Editing a minibinder against a bacterial pyrophosphokinase

The surface covered by this binder was formed mainly by two helices of the target and the loops beside them. It offered exposed backbone groups and serines for hydrogen bonding, a few charged side chains, and aromatic and aliphatic patches. The target was 2-amino-4-hydroxy-6-hydroxymethyldihydropteridine pyrophosphokinase from Gammaproteobacteria, and the binder was a 63-residue minibinder that met it with two helices. All complexes described here were modeled, so both the structures and the binding outcomes are predictions rather than measurements.

Target sequence: MAILKKTYYLGIGSNTARVQNINSCIEYLNCSFSTTVVSPTYRSPSFGFNGHDFYNLVARVDSVFSPHQLKQWIQSIEDLHGRDRSKPRYSNRTLDIDLLLCNDMIIDDGFIQIPRAEILKRKYVLKPLQDLAPDLIHPLAQKRLADLWQALSMTDRSELTQITYQ

Starting binder sequence: MTREEKIKKRRKKLNKKIRKIQHKFMKNIKKSLKEMGLSEEDSKDAQDEISEALLQVYLALNQ

Co-folded model of the target and the binder:
Amino acid sequence: MAILKKTYYLGIGSNTARVQNINSCIEYLNCSFSTTVVSPTYRSPSFGFNGHDFYNLVARVDSVFSPHQLKQWIQSIEDLHGRDRSKPRYSNRTLDIDLLLCNDMIIDDGFIQIPRAEILKRKYVLKPLQDLAPDLIHPLAQKRLADLWQALSMTDRSELTQITYQ
Amino acid sequence: MTREEKIKKRRKKLNKKIRKIQHKFMKNIKKSLKEMGLSEEDSKDAQDEISEALLQVYLALNQ
Repeated sequence: MAILKKTYYLGIGSNTARVQNINSCIEYLNCSFSTTVVSPTYRSPSFGFNGHDFYNLVARVDSVFSPHQLKQWIQSIEDLHGRDRSKPRYSNRTLDIDLLLCNDMIIDDGFIQIPRAEILKRKYVLKPLQDLAPDLIHPLAQKRLADLWQALSMTDRSELTQITYQ
Repeated sequence: MTREEKIKKRRKKLNKKIRKIQHKFMKNIKKSLKEMGLSEEDSKDAQDEISEALLQVYLALNQ
């Protein structure tokens, strides 16, 4: 029996035990979603505090979940990787997962915001996203993600470095 | 810490345990589906359907 699936893009970030938390996140994705694909990982400076740099990447998954079900799944995984009580509260960003896109849908209902606004504003979101889907049309901007990247990379001077980790 | 805060903390801890149990179950299911000889597409569809069912159970337990 064929099951209708939607294509989702998820922004993933961590600045605490980054490799461990990101690899754990990917394992959960692989177990829950049969078609999980990940982008390269990028390092970016911690915005607004003296934390470790963030590692960021994007995952593409195909899923039968509705956007609202996927958001609830995301929240459960973030909770699982939540606050480490052995560390100061203000420095703990163990795992952030953002729902970025679902096909060409536009939803803004107070719980779900897709397309996620950060796609157009943040290099650490847009770069890995366009790595996976350079020809995808952003549903609000009506431009290819690769073209949006070229524009953003020319005007945003923030640091972004592709990394490889073991 | 108030009584309400203690109950919320215990619930969060229980939810983490439930999610970990579901994760281990999914790992075992993926292995079993691989052993059943289903087509790659059918095996992936079954994995995804079971994953959705587990999410529904998790959500129901949290209502």

At the start, the binder's first helix ran from target D79 and L80 to target E27, N30 and C31. Its second helix made polar contacts with target K5 and the stretch from N30 to S34, then continued across target V64, F65 and W73. Each variant was made from and compared with the baseline, meaning the best design up to that point. Edits always refer to binder residues.

Variant 1. K20->L in the first helix and E41->Q in the second together ranked better than the starting design. Leucine lay against target L80, as lysine had, while position 41 had no lasting contact before or after. An uncharged, nonpolar side chain plausibly suited the target leucine better, but neither edit was tested alone. Both were carried forward.

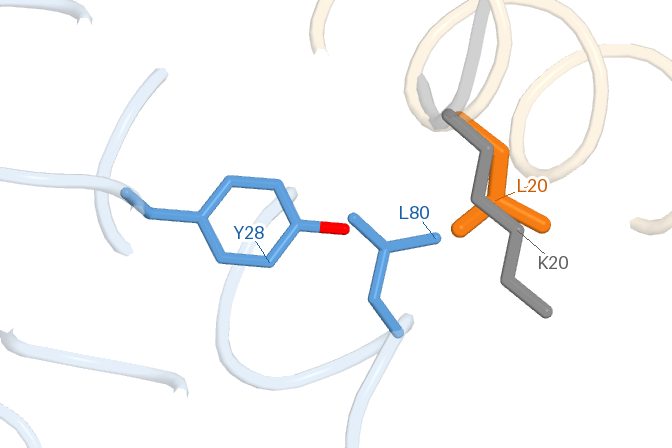
K20->L near target Y28 and L80, with the old side chain in gray, the new one in orange and target residues in blue. Dashes in these pictures mark polar contacts in a single prediction; the text counts only contacts that most of the models share.

Variant 2. D48->W, in the second helix, ranked far worse. The aspartate had formed a salt bridge with target K5 and hydrogen bonds to both the backbone and side chain of target S34. With tryptophan, the binder could not be placed reliably on the target. A bulky, neutral ring cannot reproduce that network, which probably explains the loss.

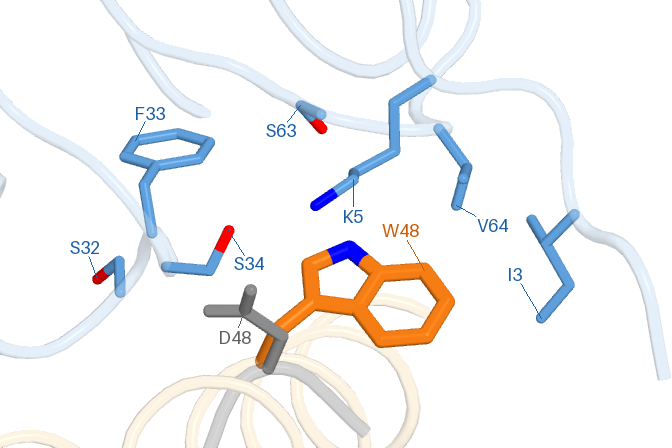
D48->W beside target K5, S34 and their neighbors.

Variant 3. With M26->Y in the first helix, the design was far inferior by the score. Methionine had only grazed target C31, and the variant gave no trustworthy bound arrangement. So faint a contact does not explain so large a drop, although a rigid ring may have lacked room where a flexible chain had fitted.

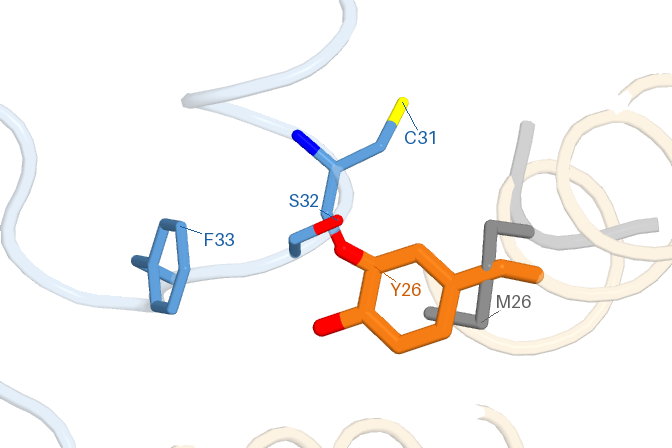
M26->Y with target C31, S32 and F33.

Variant 4. The first-helix edit K30->F ranked worse. Lysine had donated a hydrogen bond to the backbone of target N30 and rested against target C31. Phenylalanine, whose side chain has no such donor, found no stable partner. Binder D48 also lost its close packing against target S34.

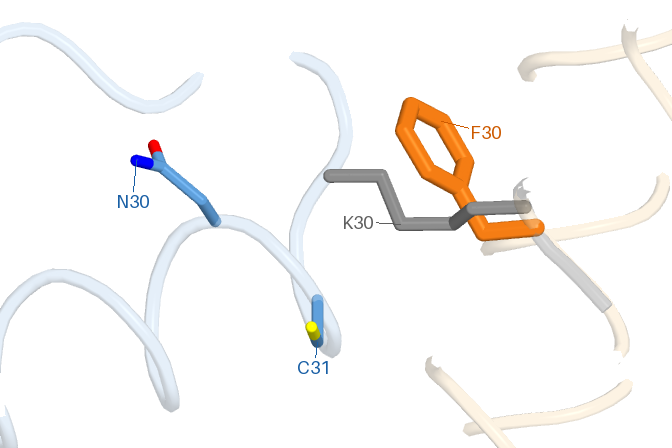
K30->F near target N30 and C31.

Variant 5. Combining H23->E with D48->E gave a design that ranked far worse. Binder H23, in the first helix, had hydrogen-bonded to target E27 and lain against E27, Y28 and C31, while binder D48 had held target K5 and S34. No dependable complex emerged for the variant. Glutamate at 23 may have been repelled by target E27, and the longer acid at 48 may have overshot its partners, but the two effects could not be separated.

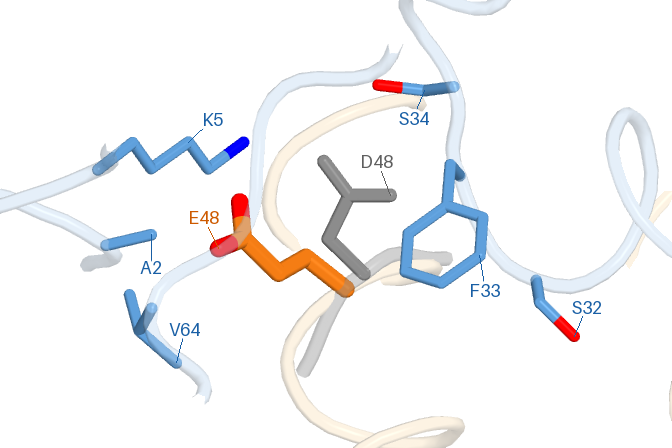
D48->E near target K5 and S34, with the variant laid onto the earlier design's pose.

Variant 6. L59->V, near the end of the second helix, was inferior by the score. Leucine had reached target Q69 and Q72, whereas valine only brushed Q72, and the hydrogen bond from binder H23 to target E27 disappeared. Valine is one carbon shorter and probably lacked the reach for this spot.

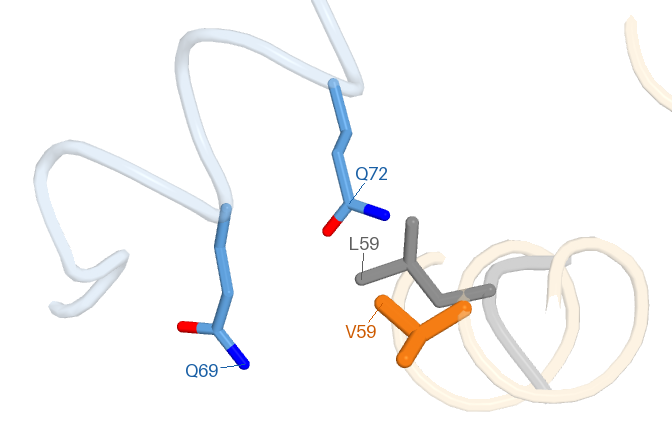
L59->V opposite target Q69 and Q72.

Variant 7. E52->L, in the second helix, ranked better and joined the baseline. Both side chains sat against target V64 and F65, but leucine could presumably cover this hydrophobic patch without the cost of drawing a charge out of water. Elsewhere, binder D45 gained a salt bridge to target K5, and binder M26 and D48 settled against target C31 and K5, respectively. In exchange, binder H23 lost its hydrogen bond to target E27, and binder K27 and L59 lost their packing against target E27 and Q69, respectively.

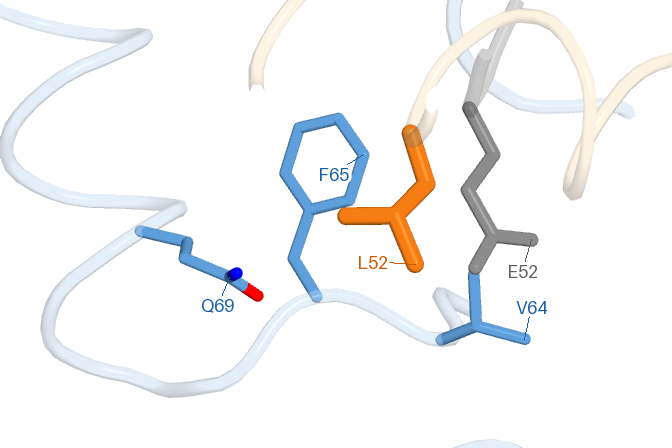
E52->L with target V64, F65 and Q69.

Variant 8. The second-helix pair K44->Q and S51->M ranked far worse. Glutamine kept lysine's contact with target S34. Methionine still touched target S32 and reached F65, but gave up serine's hydrogen bond to the S32 backbone. Farther off, binder K30 lost its bond to target N30, binder R19 shifted its packing from target S76 and L80 to I77, and binder D48 met target V64. These shifts suggest that the larger residue at 51 displaced the binder, though that edit was not isolated.

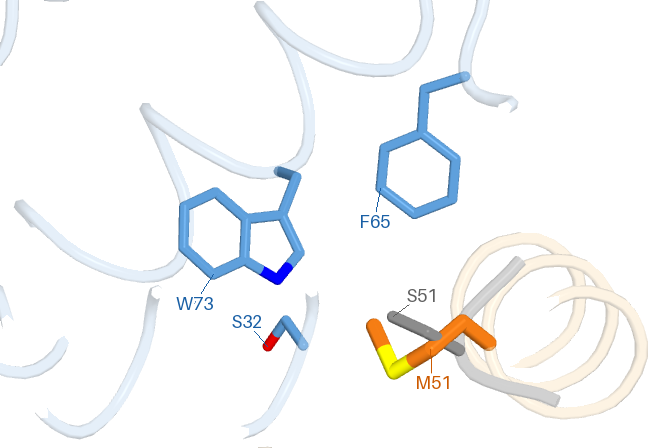
S51->M beside target S32, F65 and W73.

Variant 9. K30->W together with E49->V was far inferior by the score. Tryptophan made no lasting contact, forfeiting lysine's hydrogen bond to the backbone of target N30 and its contact with target C31. In the second helix, valine only skimmed target I3, where glutamate had rested. The loss at 30 echoed variant 4, but either edit could have contributed.

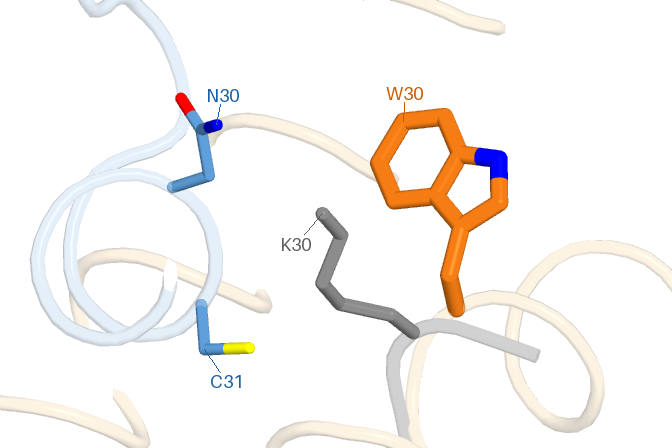
K30->W with target N30 and C31.

Variant 10. E49->I ranked about the same as the baseline and was not kept. Isoleucine lay against target I3 just as glutamate had. The charge at this position therefore seemed dispensable, yet making the contact more hydrophobic brought no evident reward.

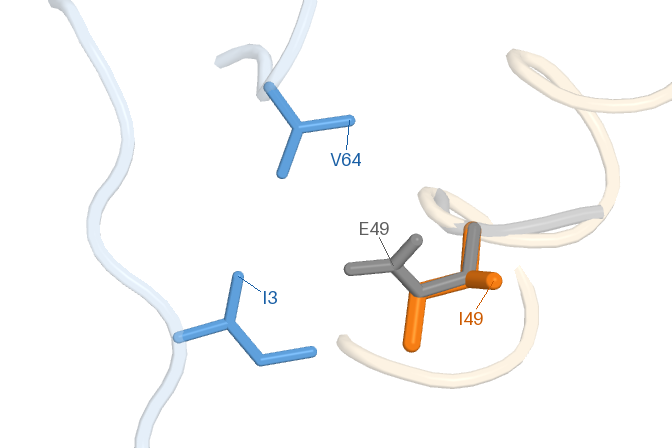
E49->I near target I3 and V64.

Variant 11. After H23->S, the design ranked worse. Histidine had spanned target E27, Y28 and C31, while serine touched only Y28. This baseline already lacked the histidine's hydrogen bond, so the cost more likely came from losing the surface that the ring had covered.

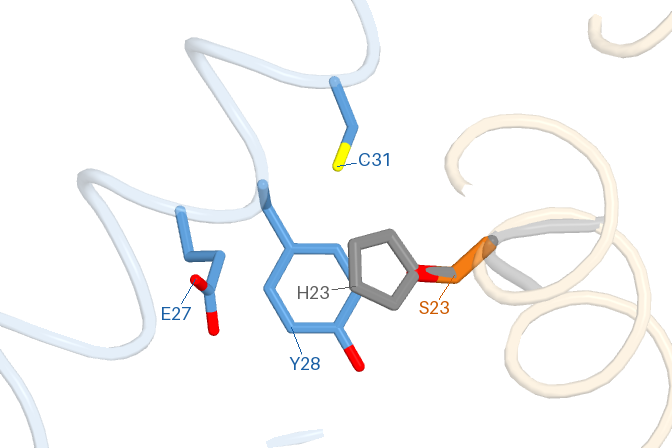
H23->S facing target E27, Y28 and C31.

Variant 12. L59->Y proved inferior by the score. Tyrosine kept leucine's contact with target Q72 and added a hydrogen bond to that residue's backbone, so the contacts do not account for the result. An extra hydrogen bond need not be a net gain, since both partners must give up bonds to water. Leucine had now outranked both a smaller and a larger replacement.

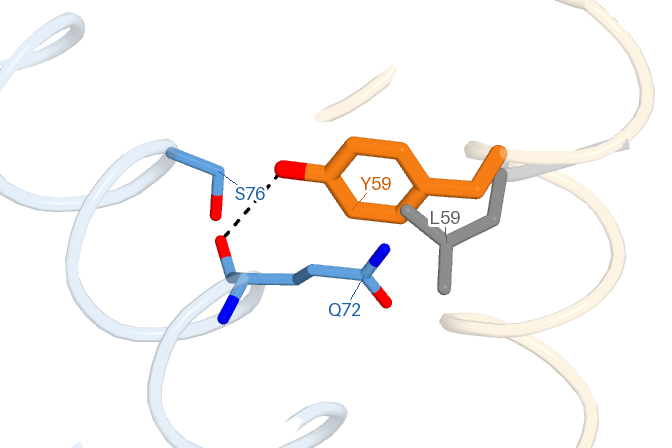
L59->Y beside target Q72 and S76.

Variant 13. S51->T ranked far worse. Threonine preserved serine's contact and backbone hydrogen bond with target S32, and also touched target F65. However, binder M26 lost its packing against target C31, as did binder D48 against target S34. Because the hydrogen bond survived, crowding by the extra methyl group was the likelier cause, a reading that also fitted the methionine in variant 8.

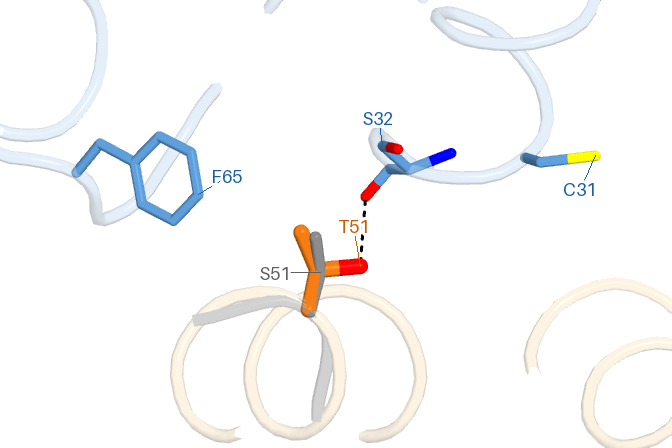
S51->T with target C31, S32 and F65.

Variant 14. R19->L, in the first helix, left the ranking essentially unchanged, and arginine stayed. Leucine maintained the contacts with target S76 and L80 but could not hydrogen-bond to S76. That bond apparently added little, or leucine's nonpolar contact made up for it.

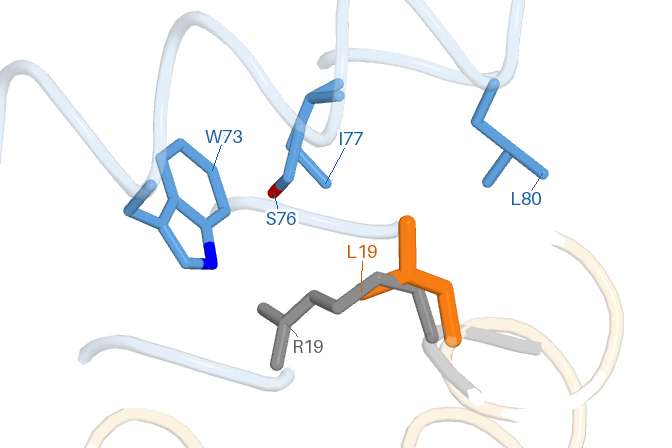
R19->L near target W73, S76, I77 and L80.

Variant 15. The second-helix edit Q56->F ranked worse. Glutamine and phenylalanine each made only glancing contact with target Q69, and binder E49 came away from target I3. The local contacts offered no clear explanation, beyond showing that the added ring found little to cover.

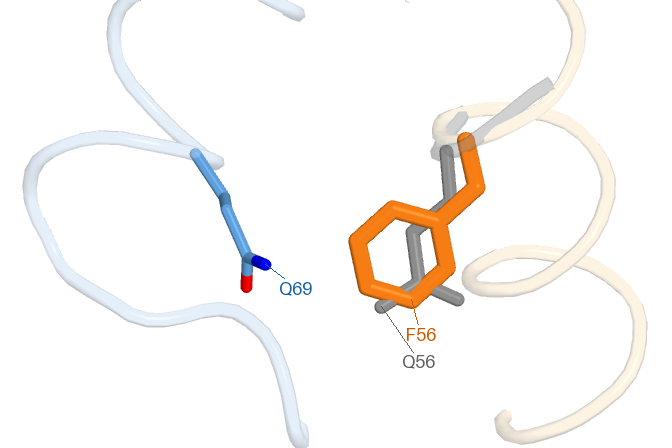
Q56->F opposite target Q69.

Variant 16. With Y58->T, late in the second helix, the design was inferior by the score. Tyrosine had leaned on target S76, whereas threonine made no steady contact, probably because it was too short. Binder R19 also traded target L80 for I77, and binder E49 lost target I3.

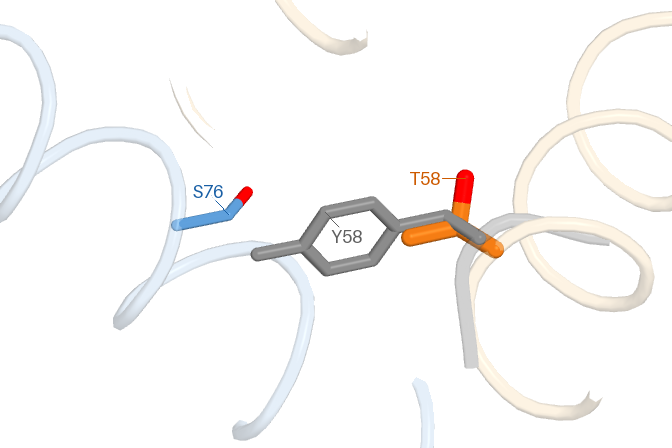
Y58->T near target S76.

Variant 17. H23->L ranked worse. Leucine kept target Y28 and reached target I77, but abandoned histidine's contacts with target E27 and C31. Packing was also lost between binder R19 and target L80, binder D48 and target S34, and binder E49 and target I3. Taken with variant 11, this suggested that the site suited a flat, polar ring better than either a small side chain or aliphatic bulk.

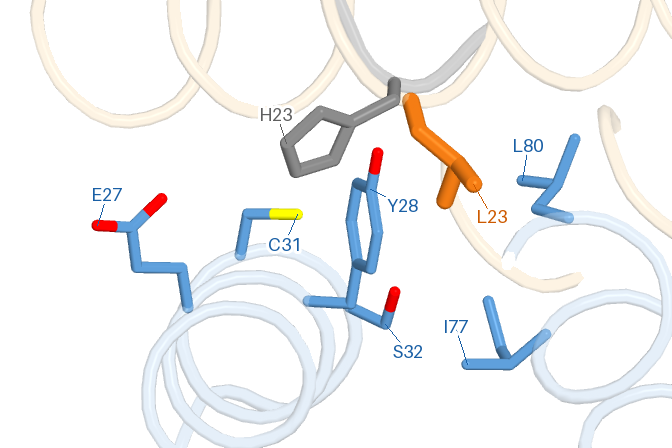
H23->L among target residues including E27, Y28, C31 and I77.

Variant 18. L20->V came out roughly level with the baseline, which kept its leucine. Leucine had rested against target L80, while valine made only light contact with target Y28 and L80. Close packing at this position seemed to matter little, at least between these two nonpolar residues.

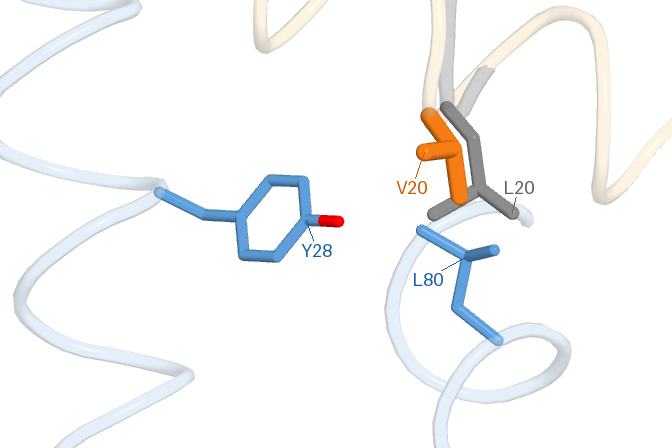
L20->V with target Y28 and L80.

Variant 19. L55->F, in the second helix, was superior by the score and was adopted. Leucine had contacted target F65, Q69 and W73. Phenylalanine kept both aromatic partners and exchanged target Q69 for Q72. Its broader ring plausibly fitted this aromatic surface more fully than the branched leucine had.

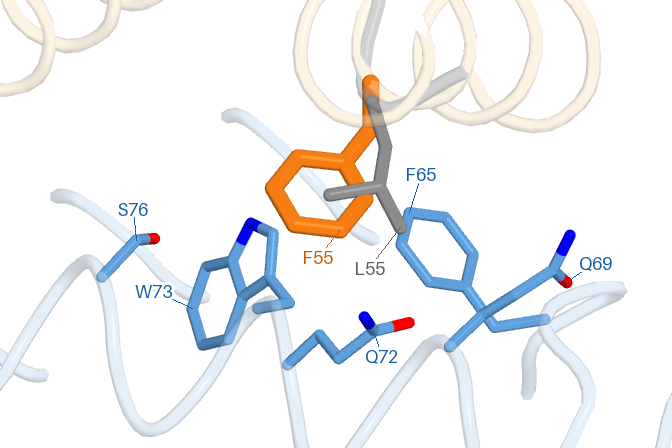
L55->F beside target F65, Q69, Q72, W73 and S76.

The best design overall was variant 19, which carried K20->L, E41->Q, E52->L and L55->F. It ranked far better than the starting design, and its interface was predicted with confidence. In this complex, binder Q41 also lay against target A2.

Final binder sequence: MTREEKIKKRRKKLNKKIRLIQHKFMKNIKKSLKEMGLSEQDSKDAQDEISLALFQVYLALNQ

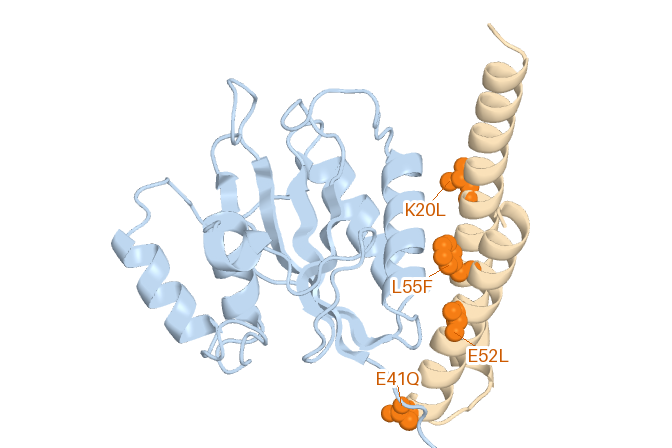
The whole final complex, with the target in pale blue, the binder in pale orange and the side chains that differ from the start as orange spheres.

For this target, the predictions favored nonpolar side chains over the patch formed by target V64, F65 and W73. Leucine at binder position 52 and phenylalanine at 55 each improved the ranking as a single edit. Leucine at 20, facing target L80, was part of an improvement shared with glutamine at 41, and valine served about as well. Binder positions 19 and 49 tolerated leucine and isoleucine, respectively, without benefiting.

Next to that patch, the predictions favored closely fitted polar residues along the target's N30 to S34 stretch. These were aspartate at binder position 48 for target K5 and S34, a small serine at 51 for the backbone of target S32, and lysine at 30 for the backbone of target N30. Binder Q47 also bonded to this stretch, and binder K27 and D45 formed salt bridges with target E27 and K5, although none of those three was varied. Histidine at 23, tyrosine at 58 and leucine at 59 outranked every replacement tried.

The changes to avoid, according to the predictions, were added bulk at binder position 51, even one methyl group, shorter side chains at 23, 58 or 59, and aromatic replacements at 26, 30, 48, 56 or 59. A new ring improved predicted binding only at position 55, where it lay against the target's own aromatic residues.